Engineer: An arginine on a strand of Schistosoma profilin, with isoleucine and leucine nearby, marks the site where this minibinder sits.

The target is: MSEEWKKRCENHVDEHKSLKHLHITDHQGTPYGSSSPDFQLSPEFVLQLKSLLTDEKDTSFTFMNEKYIIIRRDPTSFISRCLKKSILFHITPKLCLVGQTVDDNLNNCNPGNHAMSCICDYYKKYNY

The starting binder is: MTEREEHERMVKEFMPEIAAALPEEFKGNLPFVKEAFIHVGNPEGAQRAYNDIMDVIREYKAKQ

In silico complex, binder last:
């Protein structure tokens, strides 16, 4: 991981108040940076999430001993939920982005997912 | 009975059970539960989603 990528992740989370954590990797799960010391994800976990984009049979995964259920999925992203927490996974041509939302008991998946889409659009603009 | 009809029947059975099991502070998750069933769209997927959702609820209650 690099200080430049760490700062980028921190800035994205500061800009998008619906996000609590952000972790960015290449498509092999090799970490570029994270917004938070307690949200640094292994390459193996990121690759597990990436595989879930195309595996229509699997509907859940475990993160930190909690089961998350995928509630919405398309070829480049998914939304998952565990009670008041959401894990969001997005890809760009060169990156995997994993976000965790701030806690939310309401049925409002849109602000966090929109934030992830905005971040992805920023990186695509710079050929990522 | 078609797969679509079986899926619909399963969801109609599962949703009240989940609603009854879900703690009051998380009743706002019921629309997410519904989205999970819409997403899976078939009987096998509906059964897995139900089992996973109930696992989440049971694990939360065990920590209380």
């Amino acid at each position: 991981m690099s200080e430049e990528w760490k700062k980028r992740c921190e800035n994205h989370v500061d800009e998008h108040k619906s996000l609590k954590h952000l972790h960015i990797t290449d498509h092999q799960g090799t970490p570029y940076g994270s917004s938070s010391p307690d949200f640094q994800l292994s390459p193996e976990f990121v690759l597990q999430l990436k595989s879930l984009l195309t595996d229509e049979k699997d509907t859940s995964f475990t993160f930190m001993n909690e089961k998350y259920i995928i509630i919405r999925r398309d070829p480049t992203s998914f939304i998952s939920r565990c009670l008041k927490k959401s894990i969001l996974f997005h890809i760009t041509p060169k990156l995997c982005l994993v976000g965790q939302t701030v806690d939310d008991n309401l049925n409002n998946c849109n602000p966090g997912n929109h934030a992830m889409s905005c971040i992805c659009d920023y990186y695509k603009k710079y050929n990522y | 009975m078609t797969e679509r009809e079986e899926h619909e029947r399963m969801v109609k059975e599962f949703m009240p059970e989940i609603a009854a099991a879900l703690p009051e502070e998380f009743k706002g998750n019921l629309p997410f539960v519904k989205e999970a069933f819409i997403h899976v769209g078939n009987p096998e997927g509906a059964q897995r989603a139900y089992n996973d959702i109930m696992d989440v609820i049971r694990e939360y209650k065990a920590k209380q």

How do they meet?

Analyst: The binder's second helix lies against that arginine, R81, and target I71, while its third helix covers target K67 and I69. Every structure and outcome here is a computed prediction, untested by experiment.

Engineer: The first trial is P31K, at a helix 2 proline resting against target N107. Should it go into affinity maturation?

Analyst: It is optional; predicted binding seems unaffected. Lysine keeps the contact and hydrogen-bonds to the N107 backbone. Binder R48 gains packing against target K57, while binder E35 loses it against I71, so the changes may cancel. The starting design remains the template, the best so far and the basis for the next mutation.

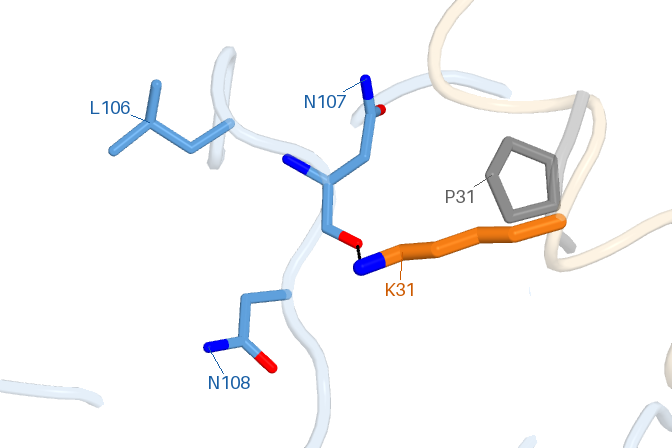
P31K near target L106, N107 and N108, with the old side chain gray, the new one orange and target residues blue. Throughout, dashed lines are the polar contacts of just the one model drawn; the text goes by what most predictions agree on, which may be fewer bonds.

Engineer: Binder F26, in a loop, leans on target L83, K84 and N105. How would you categorise F26H?

Analyst: Affinity-enhancing, by prediction. Histidine keeps L83 and K84 but lets go of N105. A smaller, polar ring may suit this target loop better. F26H joins the template.

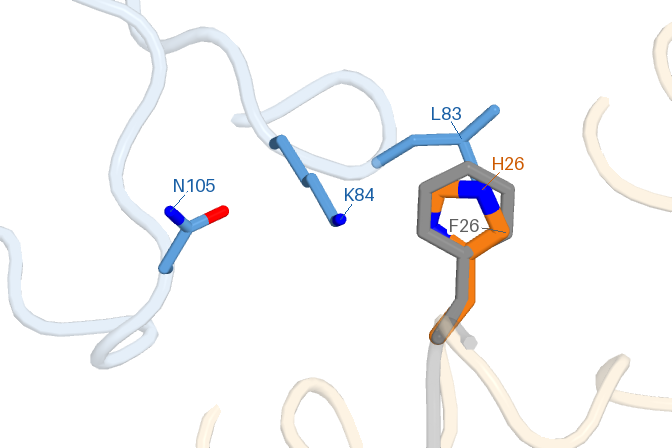
F26H beside target L83, K84 and N105.

Engineer: F32 in helix 2 nestles among target I71, R81, N107, N108 and C109. Is F32Y expected to enhance binding?

Analyst: No, predicted binding is about the same. Tyrosine retains all but N108 and hydrogen-bonds to the backbones of N107 and C109. Those bonds may only repay the cost of taking its hydroxyl out of water. F32 stays.

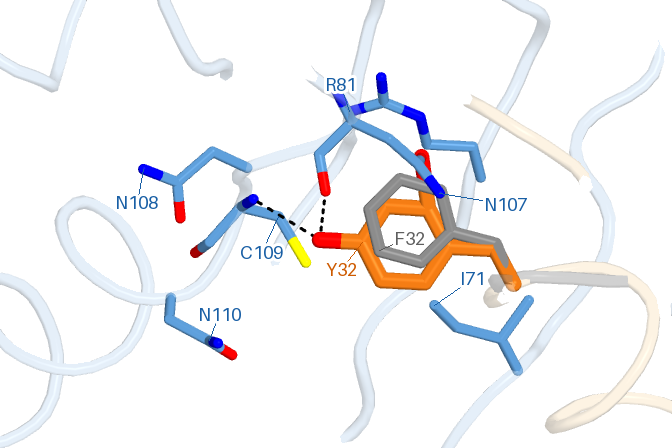
F32Y among target I71, R81 and N107 through N110.

Engineer: R48 in helix 3 lies against target K57 and hydrogen-bonds to its backbone. Is modelled binding enhanced by R48D?

Analyst: No, it is predicted to be greatly diminished. No reliable bound arrangement emerges, so new contacts cannot be read. Aspartate is short, reverses the charge and cannot donate that hydrogen bond, any of which could matter. R48 stays.

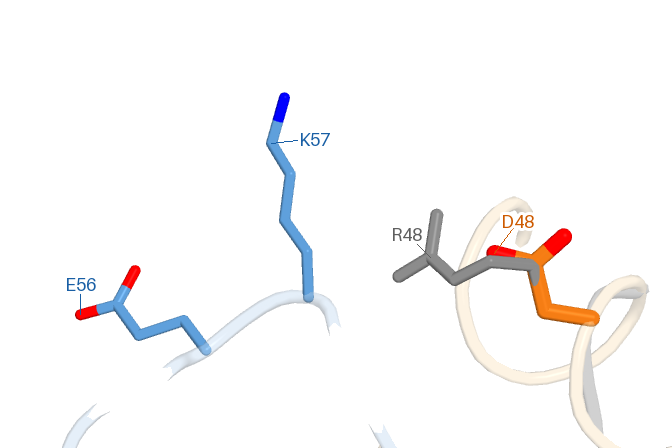
R48D laid onto the template's pose, near target E56 and K57.

Engineer: H39 in helix 2 touches and hydrogen-bonds to target R73. Should H39Y go into affinity maturation?

Analyst: No; it seems to undermine predicted binding. Tyrosine makes the same kinds of contact with R73, so these don't explain the loss, though its bulk may be awkward here. The template is unchanged.

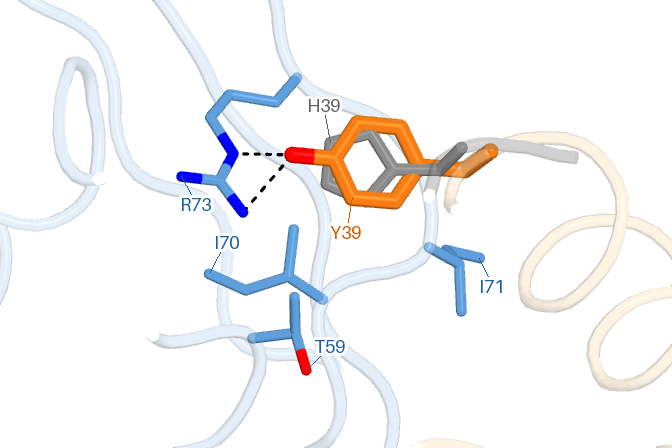
H39Y with target T59, I70, I71 and R73.

Engineer: Binder H26 rests on target L83 and K84. How would you categorise H26Y?

Analyst: Affinity-reducing in the predictions. Tyrosine keeps both contacts and reaches target N105, as phenylalanine does, while binder F32 loses target N108. Both larger rings fare worse than histidine, suggesting that a compact side chain fits better. H26 stays.

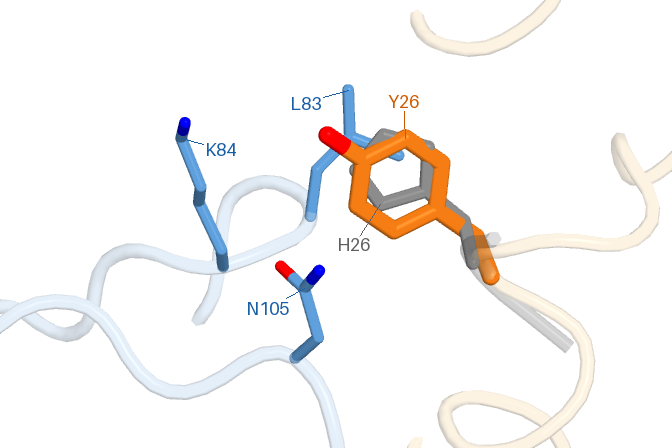
H26Y beside target L83, K84 and N105.

Engineer: E59 in helix 3 only grazes target N65. Does E59Q enhance computed binding?

Analyst: Yes, it is predicted to. Glutamine hydrogen-bonds to the N65 backbone, and binder V40 gains contact with target T59. Unlike glutamate, an amide can donate a hydrogen bond to a backbone carbonyl, which plausibly explains the gain. E59Q enters the template.

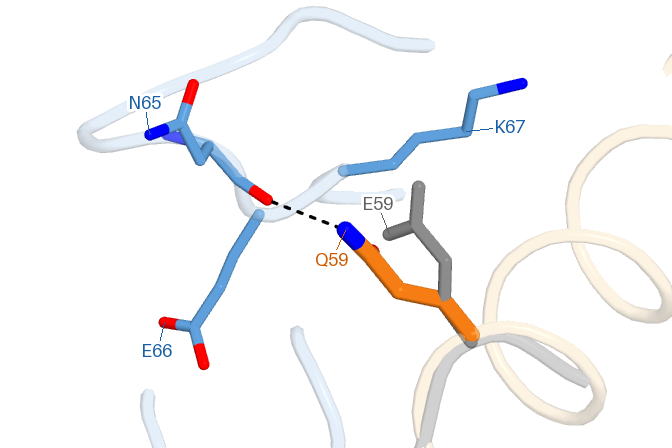
E59Q near target N65, E66 and K67.

Engineer: E35 in helix 2 lies against target I71 and forms a salt bridge with R72. Is modelled binding enhanced by E35V?

Analyst: No, it is expected to fall sharply. Valine loses the bridge and scarcely reaches I71, and binder D55 loses its packing against target K67. A short, beta-branched side chain probably serves both this contact and the helix poorly. E35 stays.

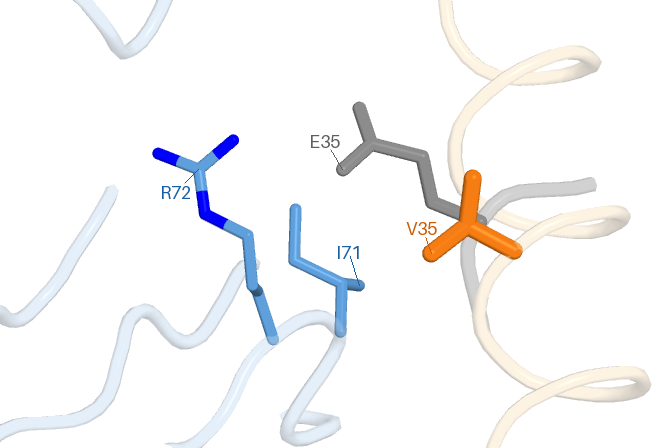
E35V beside target I71 and R72.

Engineer: Next is G28K/N29T in helix 2. G28 brushes target N107, while N29 rests on target L83 and hydrogen-bonds to its backbone and to R81. Should the pair go into affinity maturation?

Analyst: No; it seems to undermine predicted binding severely. Lysine just brushes target L106, and threonine skims R81 and L83 without either hydrogen bond. Binder F32 and D55 also lose packing against target N107 and K67, respectively. Losing the asparagine's bonds is a plausible cause, but the two mutations aren't separated. Neither is kept.

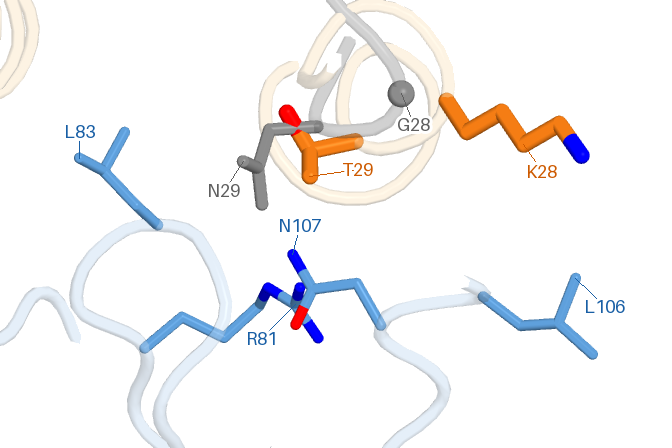
G28K/N29T near target R81, L83, L106 and N107.

Engineer: K63 in helix 3 forms a salt bridge with target E66. Which category fits K63R?

Analyst: Affinity-neutral, as modelled. Arginine preserves the bridge and adds a hydrogen bond to the backbone of target N65. Either positive side chain may suffice at this end of the helix. The template keeps K63.

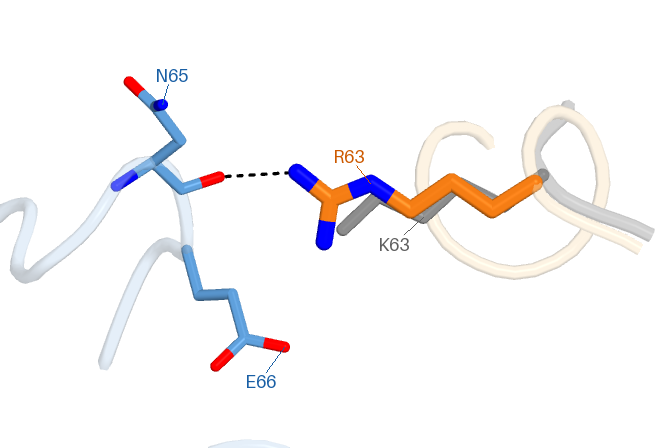
K63R beside target N65 and E66.

Engineer: Back to binder F32, among target I71, R81, N107, N108 and C109. Is F32Q expected to enhance binding?

Analyst: No, it greatly reduces predicted binding. Glutamine touches I71, R81 and N107 and hydrogen-bonds to R81 and the N107 backbone, but loses N108 and C109. Since tyrosine is tolerated, the broad aromatic surface probably matters more than added polar bonds. F32 stays.

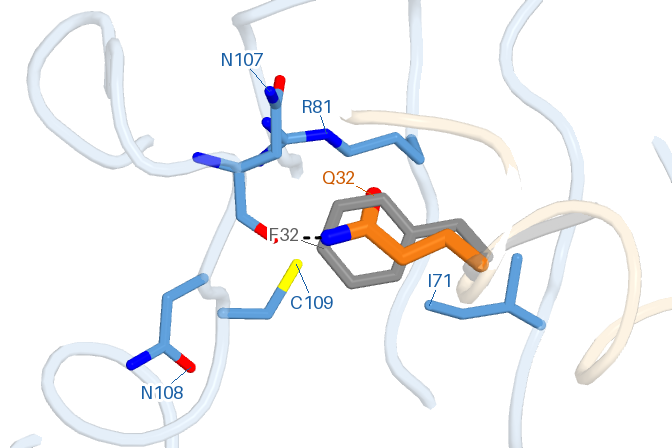
F32Q among target I71, R81, N107, N108 and C109.

Engineer: Binder E35 still meets target I71 and pairs with R72. Is modelled binding enhanced by E35L?

Analyst: No, it is predicted to be essentially unaltered. Leucine gives up the salt bridge but stays against I71. Set beside valine, this suggests that reach and helix compatibility matter more than charge. The template keeps E35.

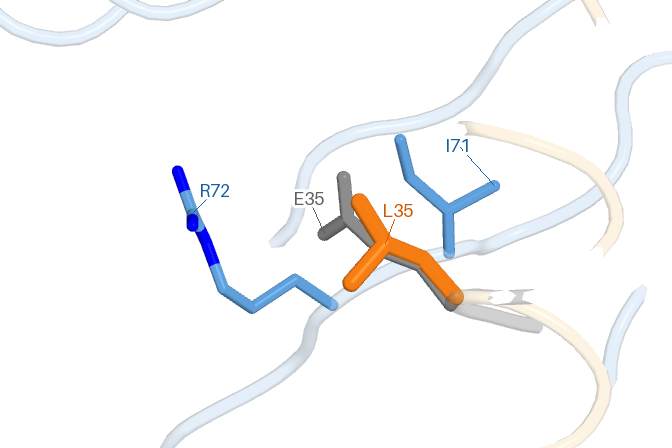
E35L beside target I71 and R72.

Engineer: Binder N29 bonds to target R81 and the L83 backbone, and binder F32 fills the patch around target I71, R81 and C109. Should N29D/F32D go into affinity maturation?

Analyst: No; predicted binding suffers badly. The binder has no dependable placement, so new contacts are unknown. Two carboxylates near R81 might look attractive, but they replace an aromatic ring and a hydrogen-bond donor, and may repel each other. Their separate effects are unresolved, and both are dropped.

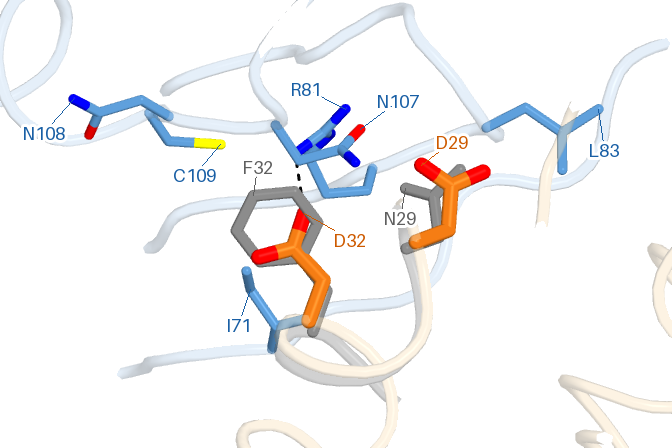
N29D/F32D with target I71, R81, L83 and N107 through C109.

Engineer: Binder loop residue E25 grazes target K84. D52 in helix 3 sits against target S60, K67 and I69, with a hydrogen bond to S60 and a salt bridge to K67. How would you categorise E25D/D52F?

Analyst: Strongly affinity-reducing, by prediction, with no trustworthy complex to inspect. Phenylalanine cannot make the polar bonds of D52 and may crowd the target strands. That makes it the likelier cause, though E25D could contribute. Neither is carried forward.

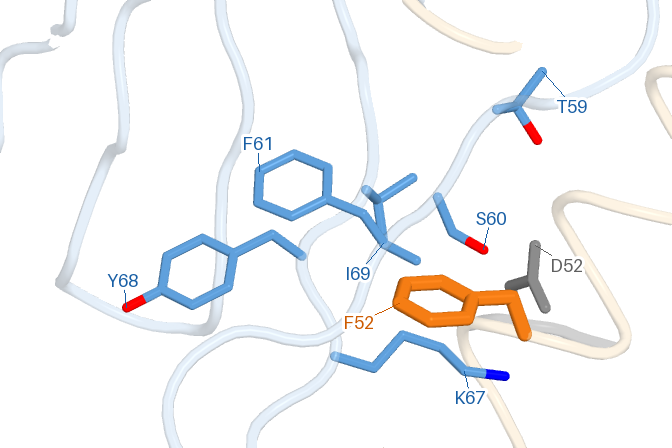
D52F laid onto the template's pose, near target T59, S60, K67 and I69.

Engineer: In helix 2, V33 has no consistent target contact, while H39 touches target I71 and R73 and hydrogen-bonds to R73. Does V33Y/H39Q enhance computed binding?

Analyst: Yes, predicted binding improves. Tyrosine lightly brushes target I69 and L83, and glutamine bonds to both R73 and the backbone of target I70. Target T59 gains contact with binder A49 and a hydrogen bond with binder D52, but loses binder V40. Binder F32 and E35 lose packing against target N108 and I71, respectively. The new backbone bond may help, though this trial alone can't assign credit. Both mutations join the template.

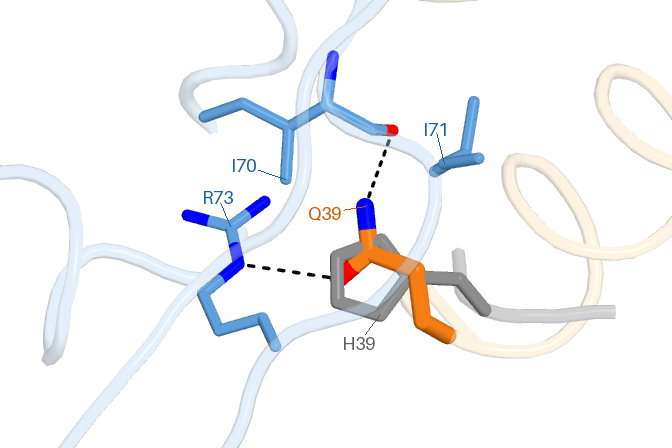
H39Q beside target I70, I71 and R73.

Engineer: Binder Q39 now bonds to target R73 and the I70 backbone. Is modelled binding enhanced by Q39H, with binder Y33 left in place?

Analyst: No, it is predicted to be diminished. Histidine touches and bonds to R73 but lacks the I70 bond. This isolates a benefit from glutamine, probably because its flexible amide reaches both partners, as neither histidine nor tyrosine does. Whether Y33 helps remains unknown. Q39 stays.

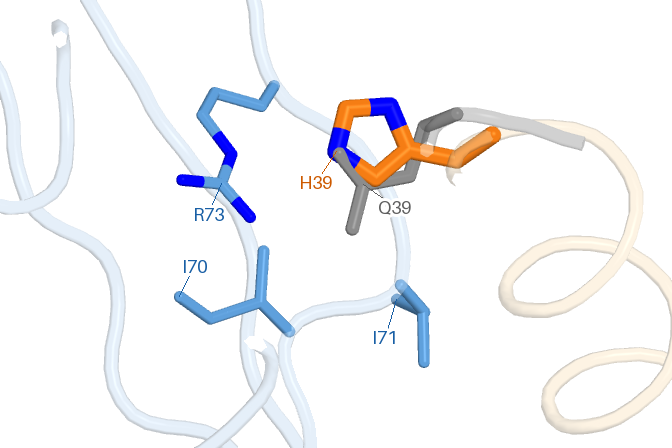
Q39H beside target I70, I71 and R73.

Engineer: Which design comes out best overall?

Analyst: The one carrying F26H/V33Y/H39Q/E59Q. It is predicted to be far better than the start, with a confidently modelled interface.

Its sequence is: MTEREEHERMVKEFMPEIAAALPEEHKGNLPFYKEAFIQVGNPEGAQRAYNDIMDVIRQYKAKQ

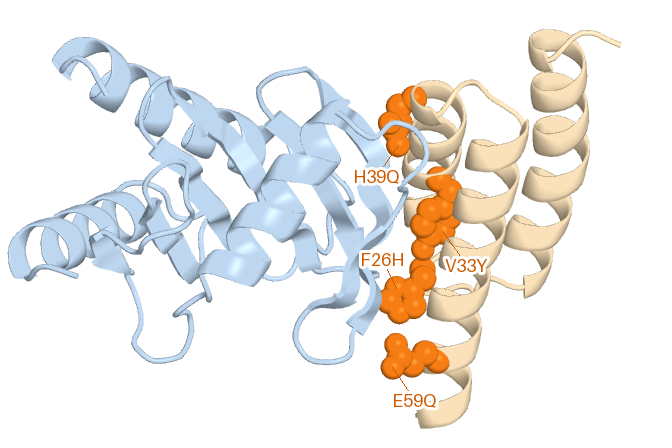
The final complex, with the target pale blue, the binder pale orange and side chains that differ from the start as orange spheres.

Engineer: So what does this target want from a binder?

Analyst: The predictions favor an aromatic ring at binder position 32, against target I71 and R81, and a compact histidine at 26, beside target L83 and K84. They favor glutamines at 39 and 59, where amides reach the backbones of target I70 and N65. Position 35 accepts glutamate or leucine.

They also support keeping binder R48 against the target K57 backbone. Binder N29, bonded to target R81 and L83, and binder D52, bonded to target T59, S60 and K67, look worth preserving too, though that evidence comes from paired mutations.

They disfavor larger rings at 26, glutamine at 32, valine at 35, tyrosine at 39 and aspartate at 48. An extra hydrogen bond alone is no guarantee, since those added at 31, 32 and 63 bring no predicted gain.